The target was the chi subunit of DNA polymerase III from Burkholderiaceae, with the sequence: MHDVAQFFLTFNIFFMTRIDFFSNAPNRLDYVARLLNKVHTAQQTAVVYGDPRILNALSDALWHNPAFLAHDVQPNVSLSHSAPIVLISEAMLDFPHHNVLINLSDDTPSFFASFNRLIEVVPNEDAPKQAARDRWGFYKARGYVLTHHDIAAKKAAHHSS

The starting design was an 80-residue minibinder: EIKLSEKNLKSLDEQVKLGFLKKPVNMYLPKKLVSSDGNEKQKIKTKAGNIYELDPYKDKDGKHRVQISLLMSAEEAKAQ

Co-folded model of the target and the binder:
Amino acid sequence: MHDVAQFFLTFNIFFMTRIDFFSNAPNRLDYVARLLNKVHTAQQTAVVYGDPRILNALSDALWHNPAFLAHDVQPNVSLSHSAPIVLISEAMLDFPHHNVLINLSDDTPSFFASFNRLIEVVPNEDAPKQAARDRWGFYKARGYVLTHHDIAAKKAAHHSS
Amino acid sequence: EIKLSEKNLKSLDEQVKLGFLKKPVNMYLPKKLVSSDGNEKQKIKTKAGNIYELDPYKDKDGKHRVQISLLMSAEEAKAQ
């Protein structure tokens, strides 16, 4: 039991964001909408960071795929009583919740470390894909725990088994 | 007018049960729901008895949006 106290001190000091990269989605925004539905089903909350065009397309998908999910789109975001899903295109000083951050931009969100989990959904295009590889290196160099999920390989293995 | 499917209405009621929609939410309004003359504010009562208000508007950048509010929960409606 002598390691229990050290164990708790270590975890209290290192509540580091868990980072997950998802690659090779056949339809990136459809996959993000499905992820958000899973977050909702788990009774968790999410912030999605991306440019306004991508957020408009995601918002449209959230109206019906697979079901309507209530969401707030910046600038109409309340810190005290926000929707479970929040779409932002510009950094905020604080957030209504800090469970899941989904990054749809080509940048490292400056605020990612304030979230429990960061999800990167990698575009299939070469330049954005390379930008995602650069972010992977950035997170790895800083000691974050990284997990990679190849959506195409996972589906093939599931159907094969 | 903005037409929500039965599935969408059921999802709204579920989210209220989970404690969401205590405040209005503001999202983009899908282009396919935008009428040529614009949309009017409307109220919808679901099978669960919740009453929602849909308030379409344009933001400062000209994008179509809708504010969705829970005007009256099923419990509150029964007390009326």

The site centred on a target segment running from helical Trp63 through a loop containing Phe68, Ala70, Asp72, Val73 and Asn76, with His40, His81 and Pro84 alongside. The binder met it chiefly through its first helix, its first strand and the adjoining loops. All structures and binding outcomes were predictions drawn from modelled interfaces, and none was measured. Each variant was compared with its parent, the best design up to that point.

## Proline 30 to asparagine

The proline 30 to asparagine variant was predicted to bind the target far worse than the parent. Proline, in the loop after the binder's first strand, had rested against target Asp60 and Trp63. The variant could not be placed reliably, so its contacts were unknown. The proline ring may have both stiffened the loop and offered the tryptophan a nonpolar surface.

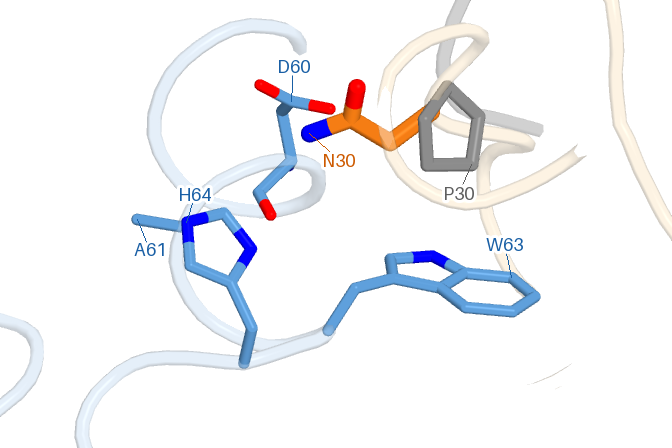
Proline 30 to asparagine, overlaid on the parent's pose near target Asp60, Trp63 and His64, with the old side chain gray, the new one orange and target residues blue. These views use one predicted model apiece and draw its polar contacts as dashes; the description keeps to bonds found in a majority of the models.

## Lysine 23 to glutamate

With lysine 23 changed to glutamate, the binder was essentially unchanged in predicted binding, and lysine was retained. Both side chains lay against target His81 from a binder loop. Tolerance of the reversal suggested that charge mattered little to this contact.

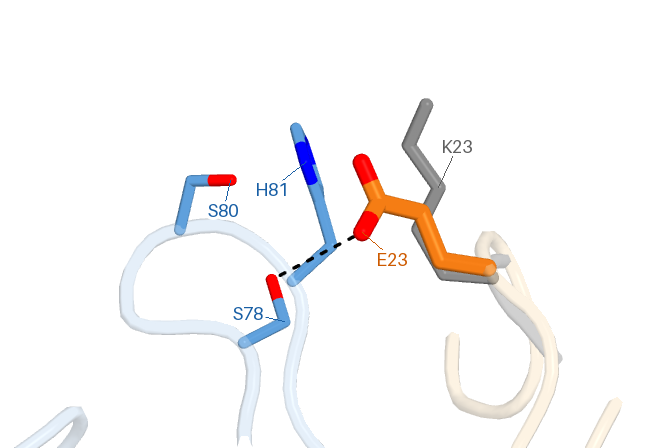
Lysine 23 to glutamate, beside target Ser78, Ser80 and His81.

## Valine 25 to arginine

Changing valine 25 to arginine was expected to impair engagement severely. Valine, on the binder's first strand, had touched target Asp72 and Ala83, whereas the variant found no dependable binding arrangement. Despite the nearby aspartate, a long cationic side chain was apparently a poor replacement for a compact, strand-favoring one.

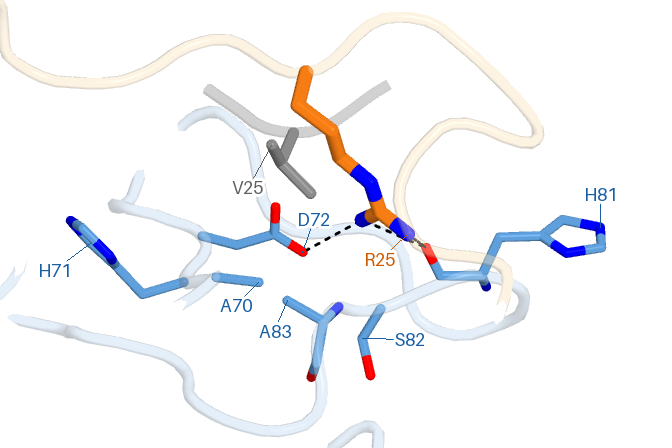
Valine 25 to arginine, near target Ala70, Asp72 and Ala83.

## Tyrosine 28 to glutamine

When tyrosine 28 to glutamine was evaluated, computed binding was far weaker than the parent's. From the first strand, tyrosine had covered target Asn56, Ser59 and Val73. Glutamine kept the Asn56 contact and the backbone hydrogen bond to target Trp63, and added a hydrogen bond to Asp60. That bond apparently could not compensate for the lost ring packing.

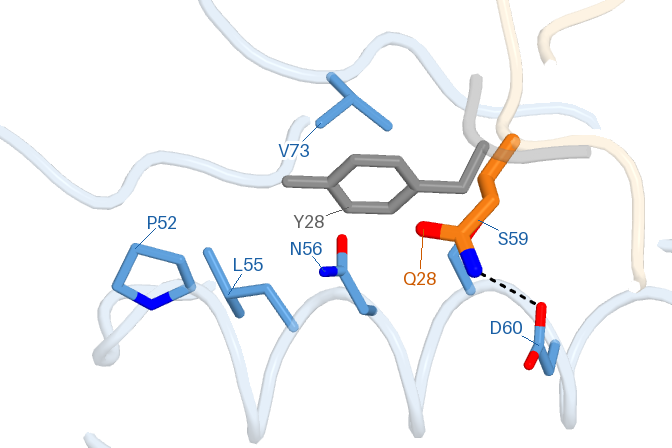
Tyrosine 28 to glutamine, among target Asn56, Ser59, Asp60 and Val73.

## Leucine 33 to alanine

The leucine 33 to alanine variant was predicted to bind about as well as the parent, and was not carried forward. Either loop residue reached target Trp63, suggesting that leucine's extra bulk contributed little.

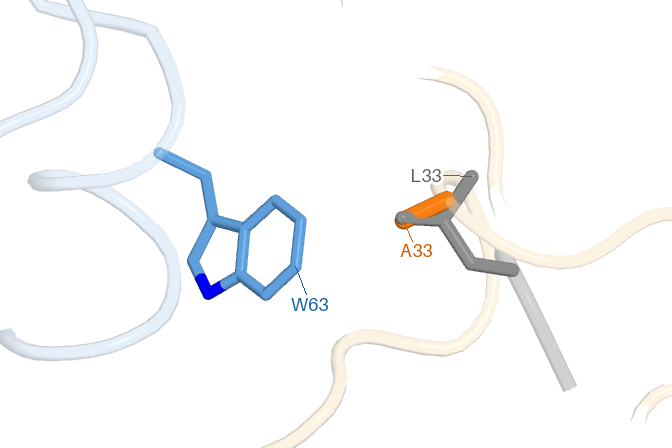
Leucine 33 to alanine, beside target Trp63.

## Valine 25 to asparagine

The valine 25 to asparagine variant bound far worse in the prediction. No trustworthy placement emerged to show what became of the contacts with target Asp72 and Ala83. Because asparagine is close to valine in size, bulk alone seemed insufficient to explain the sensitivity of this strand position; polarity or loss of β-branching probably mattered too.

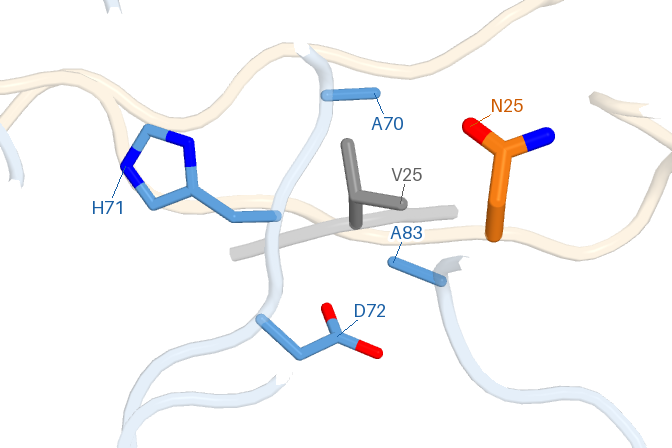
Valine 25 to asparagine, overlaid on the parent's pose near target Ala70, Asp72 and Ala83.

## Lysine 23 to tyrosine

Carrying lysine 23 to tyrosine, the binder was greatly improved in predicted binding and became the parent. Target His81 remained the partner, and an aromatic ring plausibly suited its flat imidazole better than flexible lysine or glutamate had. The gain came although binder Leu21 and Met27 lost contact with target Ala70, and binder Val25 with target Ala83.

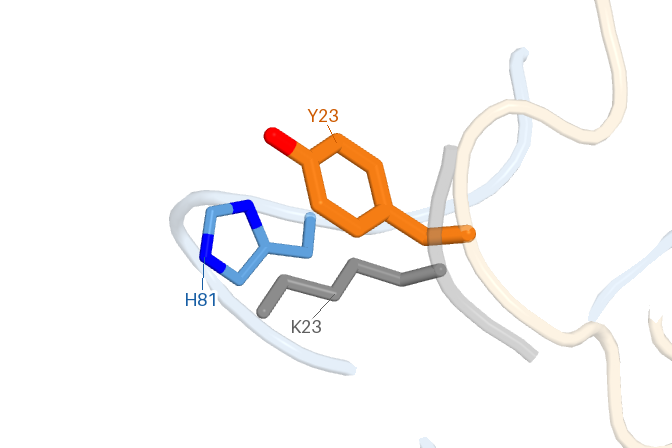
Lysine 23 to tyrosine, beside target His81.

## Leucine 18 to asparagine

Changing leucine 18 to asparagine was expected to preserve engagement, and the parent was kept. Leucine, in the first helix, had only grazed target His40 and Gln43, while asparagine hydrogen-bonded to His40. Binder Asn8 also gained hydrogen bonds to the target backbone at Trp63 and Phe68, and binder Phe20 reached target Leu69. These additions brought no evident benefit.

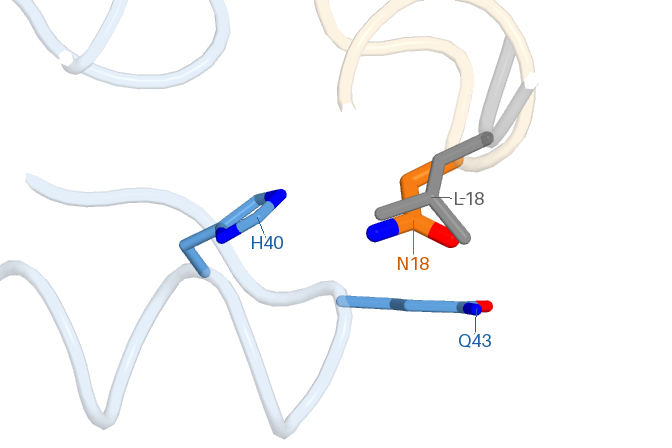
Leucine 18 to asparagine, near target His40 and Gln43.

## Arginine 65 to asparagine

On evaluation, arginine 65 to asparagine gave weaker predicted binding than the parent. Arginine had extended from the fourth strand to hydrogen-bond with the target backbone at Val73 and Gln74. Asparagine, presumably too short, made no lasting contact. New interactions elsewhere, including a hydrogen bond from binder Lys63 to target Asn56, did not make up the difference.

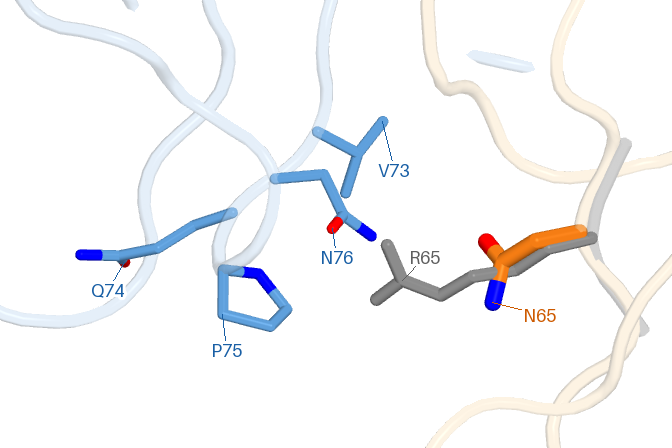
Arginine 65 to asparagine, near target Val73, Gln74, Pro75 and Asn76.

## Valine 25 to glutamine

The valine 25 to glutamine variant was predicted to bind far less avidly than the parent. Valine had by now settled against target Ala70 and Asp72, but glutamine touched Ala83 instead. Binder Phe20 and Leu21 gained contacts with target Leu69 and Ala70, respectively, without rescuing the variant. Together with arginine and asparagine, this pointed to a need for a small, nonpolar, β-branched residue.

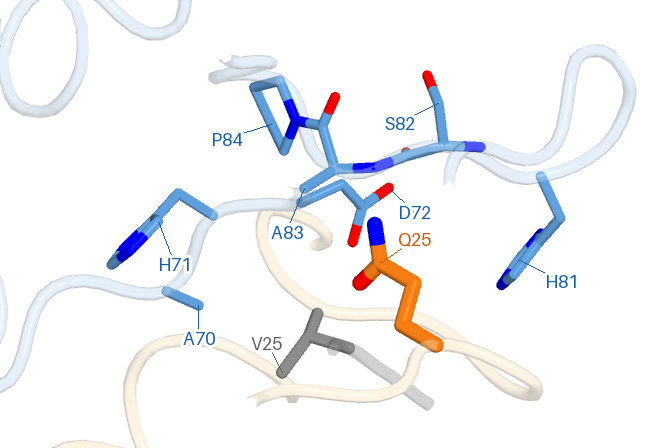
Valine 25 to glutamine, among target Ala70, Asp72, Ala83 and Pro84.

## Tyrosine 28 to leucine

The tyrosine 28 to leucine variant was modelled as binding worse. Leucine retained the contacts with target Asn56, Ser59 and Val73 and the backbone hydrogen bond to Trp63, but missed Leu55, which tyrosine reached in this parent. Binder Val25 also lost target Asp72, while binder Leu18 gained target His40 and Gln43. Leucine seemed to replace the ring's broad surface only partly, though with a smaller penalty than glutamine.

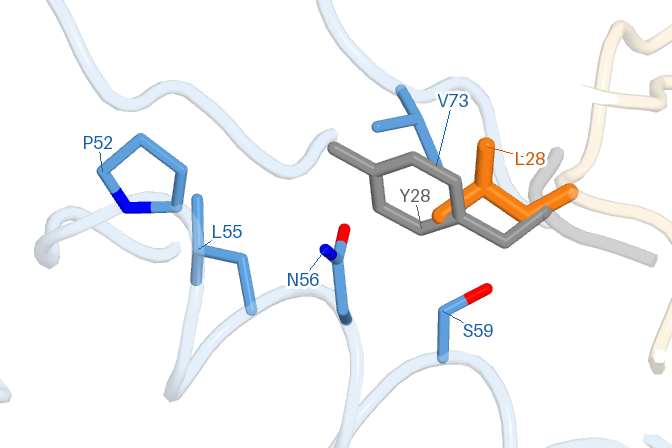
Tyrosine 28 to leucine, among target Leu55, Asn56, Ser59 and Val73.

## Phenylalanine 20 to threonine

With phenylalanine 20 changed to threonine, the binder was improved in predicted binding and became the parent. Phenylalanine, in the loop after the first helix, had leaned on target His40 and Pro84. Threonine kept the proline contact and hydrogen-bonded to the histidine. Its methyl and hydroxyl groups probably matched this partly polar patch better than a large hydrophobic ring.

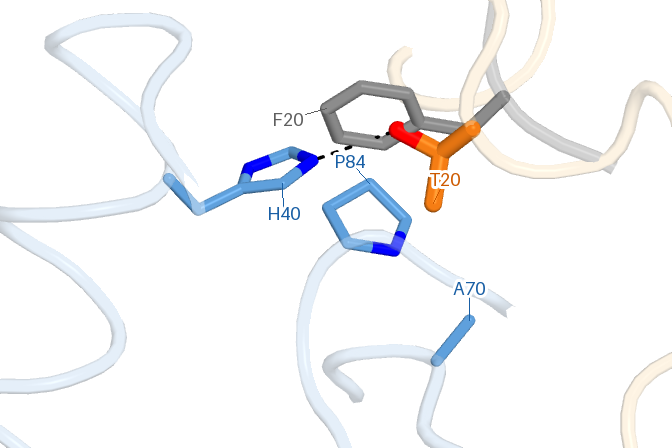
Phenylalanine 20 to threonine, near target His40, Ala70 and Pro84.

## Leucine 18 to asparagine alongside Thr20

Introduced into the new parent, leucine 18 to asparagine was again expected to preserve engagement, and was not adopted. Leucine had brushed target His40 and Gln43, and asparagine now merely skimmed His40. The similar outcome with and without a hydrogen bond suggested that this position was peripheral.

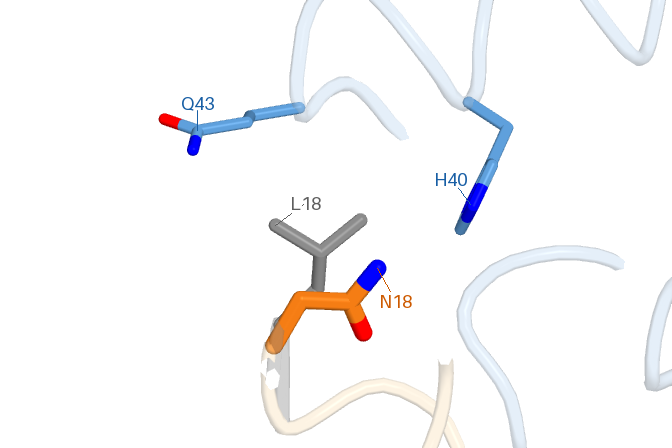
Leucine 18 to asparagine, beside target His40 and Gln43.

## Lysine 78 to alanine

Evaluation of lysine 78 to alanine predicted binding about as strong as the parent's, and lysine stayed. Neither residue, in the binder's second helix, made sustained contact with the target, consistent with a position outside the interface.

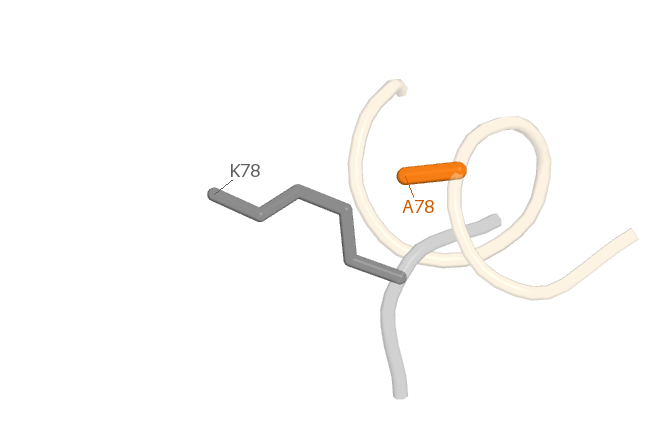
Lysine 78 to alanine, with no target residue close enough to be drawn.

## Serine 11 to tryptophan

The serine 11 to tryptophan variant was predicted to bind far less avidly than the parent. Serine, in the first helix, had nestled against target Phe68 and hydrogen-bonded to its backbone. The variant's position on the target was uncertain, but tryptophan removed the hydroxyl and was probably too large for so close an approach.

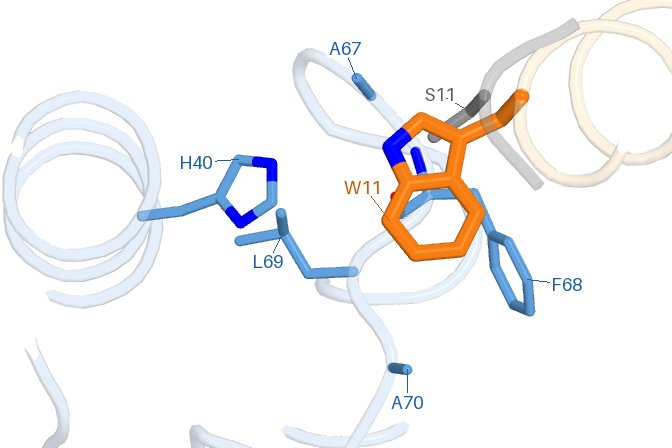
Serine 11 to tryptophan, near target Ala67, Phe68 and Leu69.

## Isoleucine 68 to methionine

The isoleucine 68 to methionine variant bound about equally in the prediction, leaving the parent in place. On the binder's fourth strand, isoleucine had made only glancing contact with target Trp63 and Phe68. Methionine lay more fully against Phe68, but this apparently added little at a ring already contacted by the first helix.

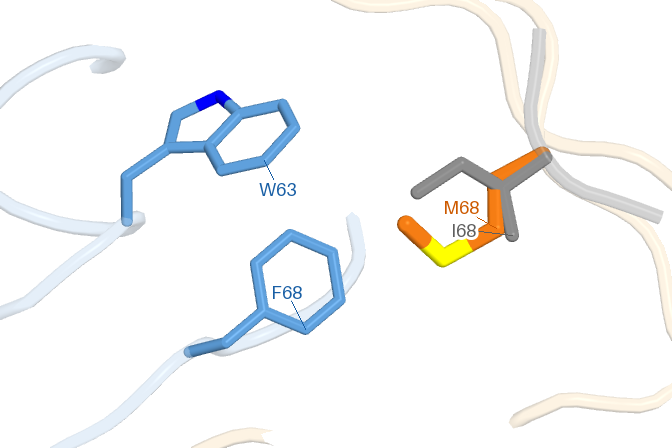
Isoleucine 68 to methionine, beside target Trp63 and Phe68.

## Tyrosine 57 to glutamine

Carrying tyrosine 57 to glutamine, the binder was greatly impaired in predicted binding. Tyrosine had hydrogen-bonded to target Asn76 from the third strand. Glutamine held no stable contact, and binder Val25 lost target Asp72. Although glutamine can form hydrogen bonds, it probably lacked the reach and rigidity supplied by the ring.

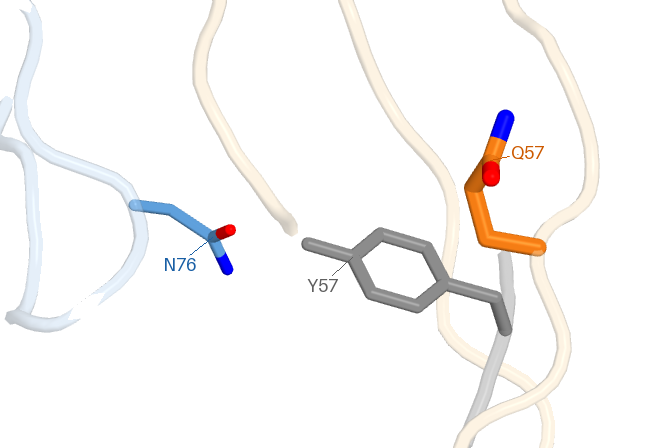
Tyrosine 57 to glutamine, near target Asn76.

## Methionine 27 to tryptophan

Changing methionine 27 to tryptophan was expected to impair engagement severely. From the first strand, methionine had fitted against target Trp63, Phe68 and His71. Tryptophan kept these partners, added Leu69 and Ala70, and hydrogen-bonded to His71 and the Leu69 backbone. However, the backbone hydrogen bond between binder Asn26 and target Val73 disappeared, as did the contact of binder Val25 with target Asp72. The bulky indole may have pushed the strand away from the target loop, costing more than its own contacts returned.

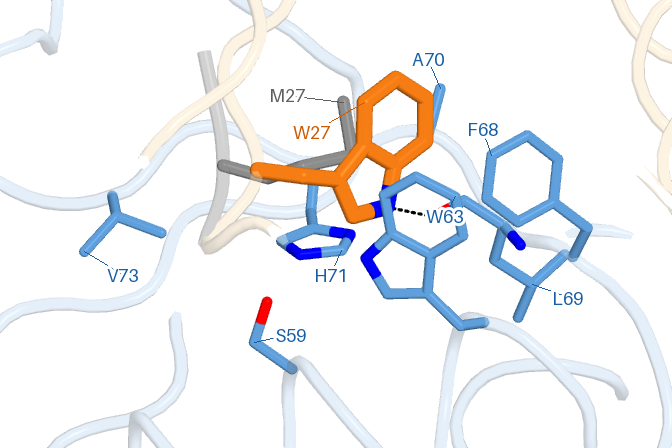
Methionine 27 to tryptophan, among target Trp63, Phe68, Leu69, His71 and Val73.

## The final design and the target's preferences

The best design combined lysine 23 to tyrosine with phenylalanine 20 to threonine. It was predicted to bind far better than the start, through a confidently modelled interface.

Its sequence was: EIKLSEKNLKSLDEQVKLGTLKYPVNMYLPKKLVSSDGNEKQKIKTKAGNIYELDPYKDKDGKHRVQISLLMSAEEAKAQ

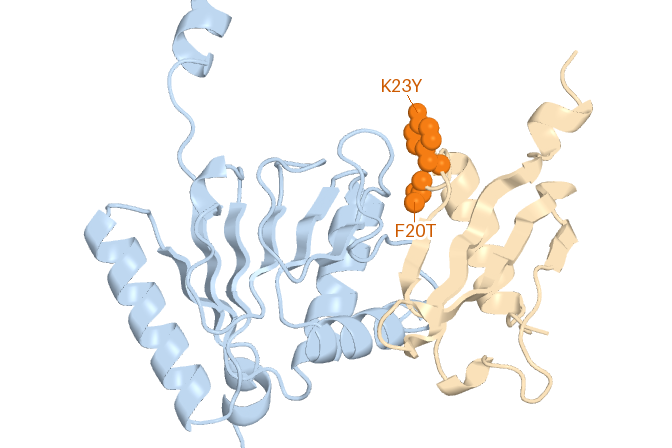
The final complex, with the target pale blue, the binder pale orange and the side chains that differ from the start as orange spheres.

The predictions favored a binder whose first strand lay close along the target loop, with the backbone of binder Asn26 paired to target Val73. Around that pairing, they preferred a compact nonpolar valine at binder position 25, a flexible methionine at 27, a broad aromatic tyrosine at 28 and proline at 30, against target Trp63. They also favored hydrogen-bonding side chains of suitable length: a short serine at 11 for the target's Phe68 backbone, tyrosine at 57 for its Asn76, and a long arginine at 65 for its Val73 and Gln74 backbone.

The two flanking target histidines were best served differently, His81 by an aromatic ring at binder position 23 and His40 by a small hydroxyl-bearing residue at 20. Binder positions 18, 33, 68 and 78 tolerated the substitutions tried. The predictions argued against polar replacements at 25, tryptophan at 11 or 27, loss of the rings at 28, 30 or 57, and shortening at 65, even where a substitution brought new contacts of its own.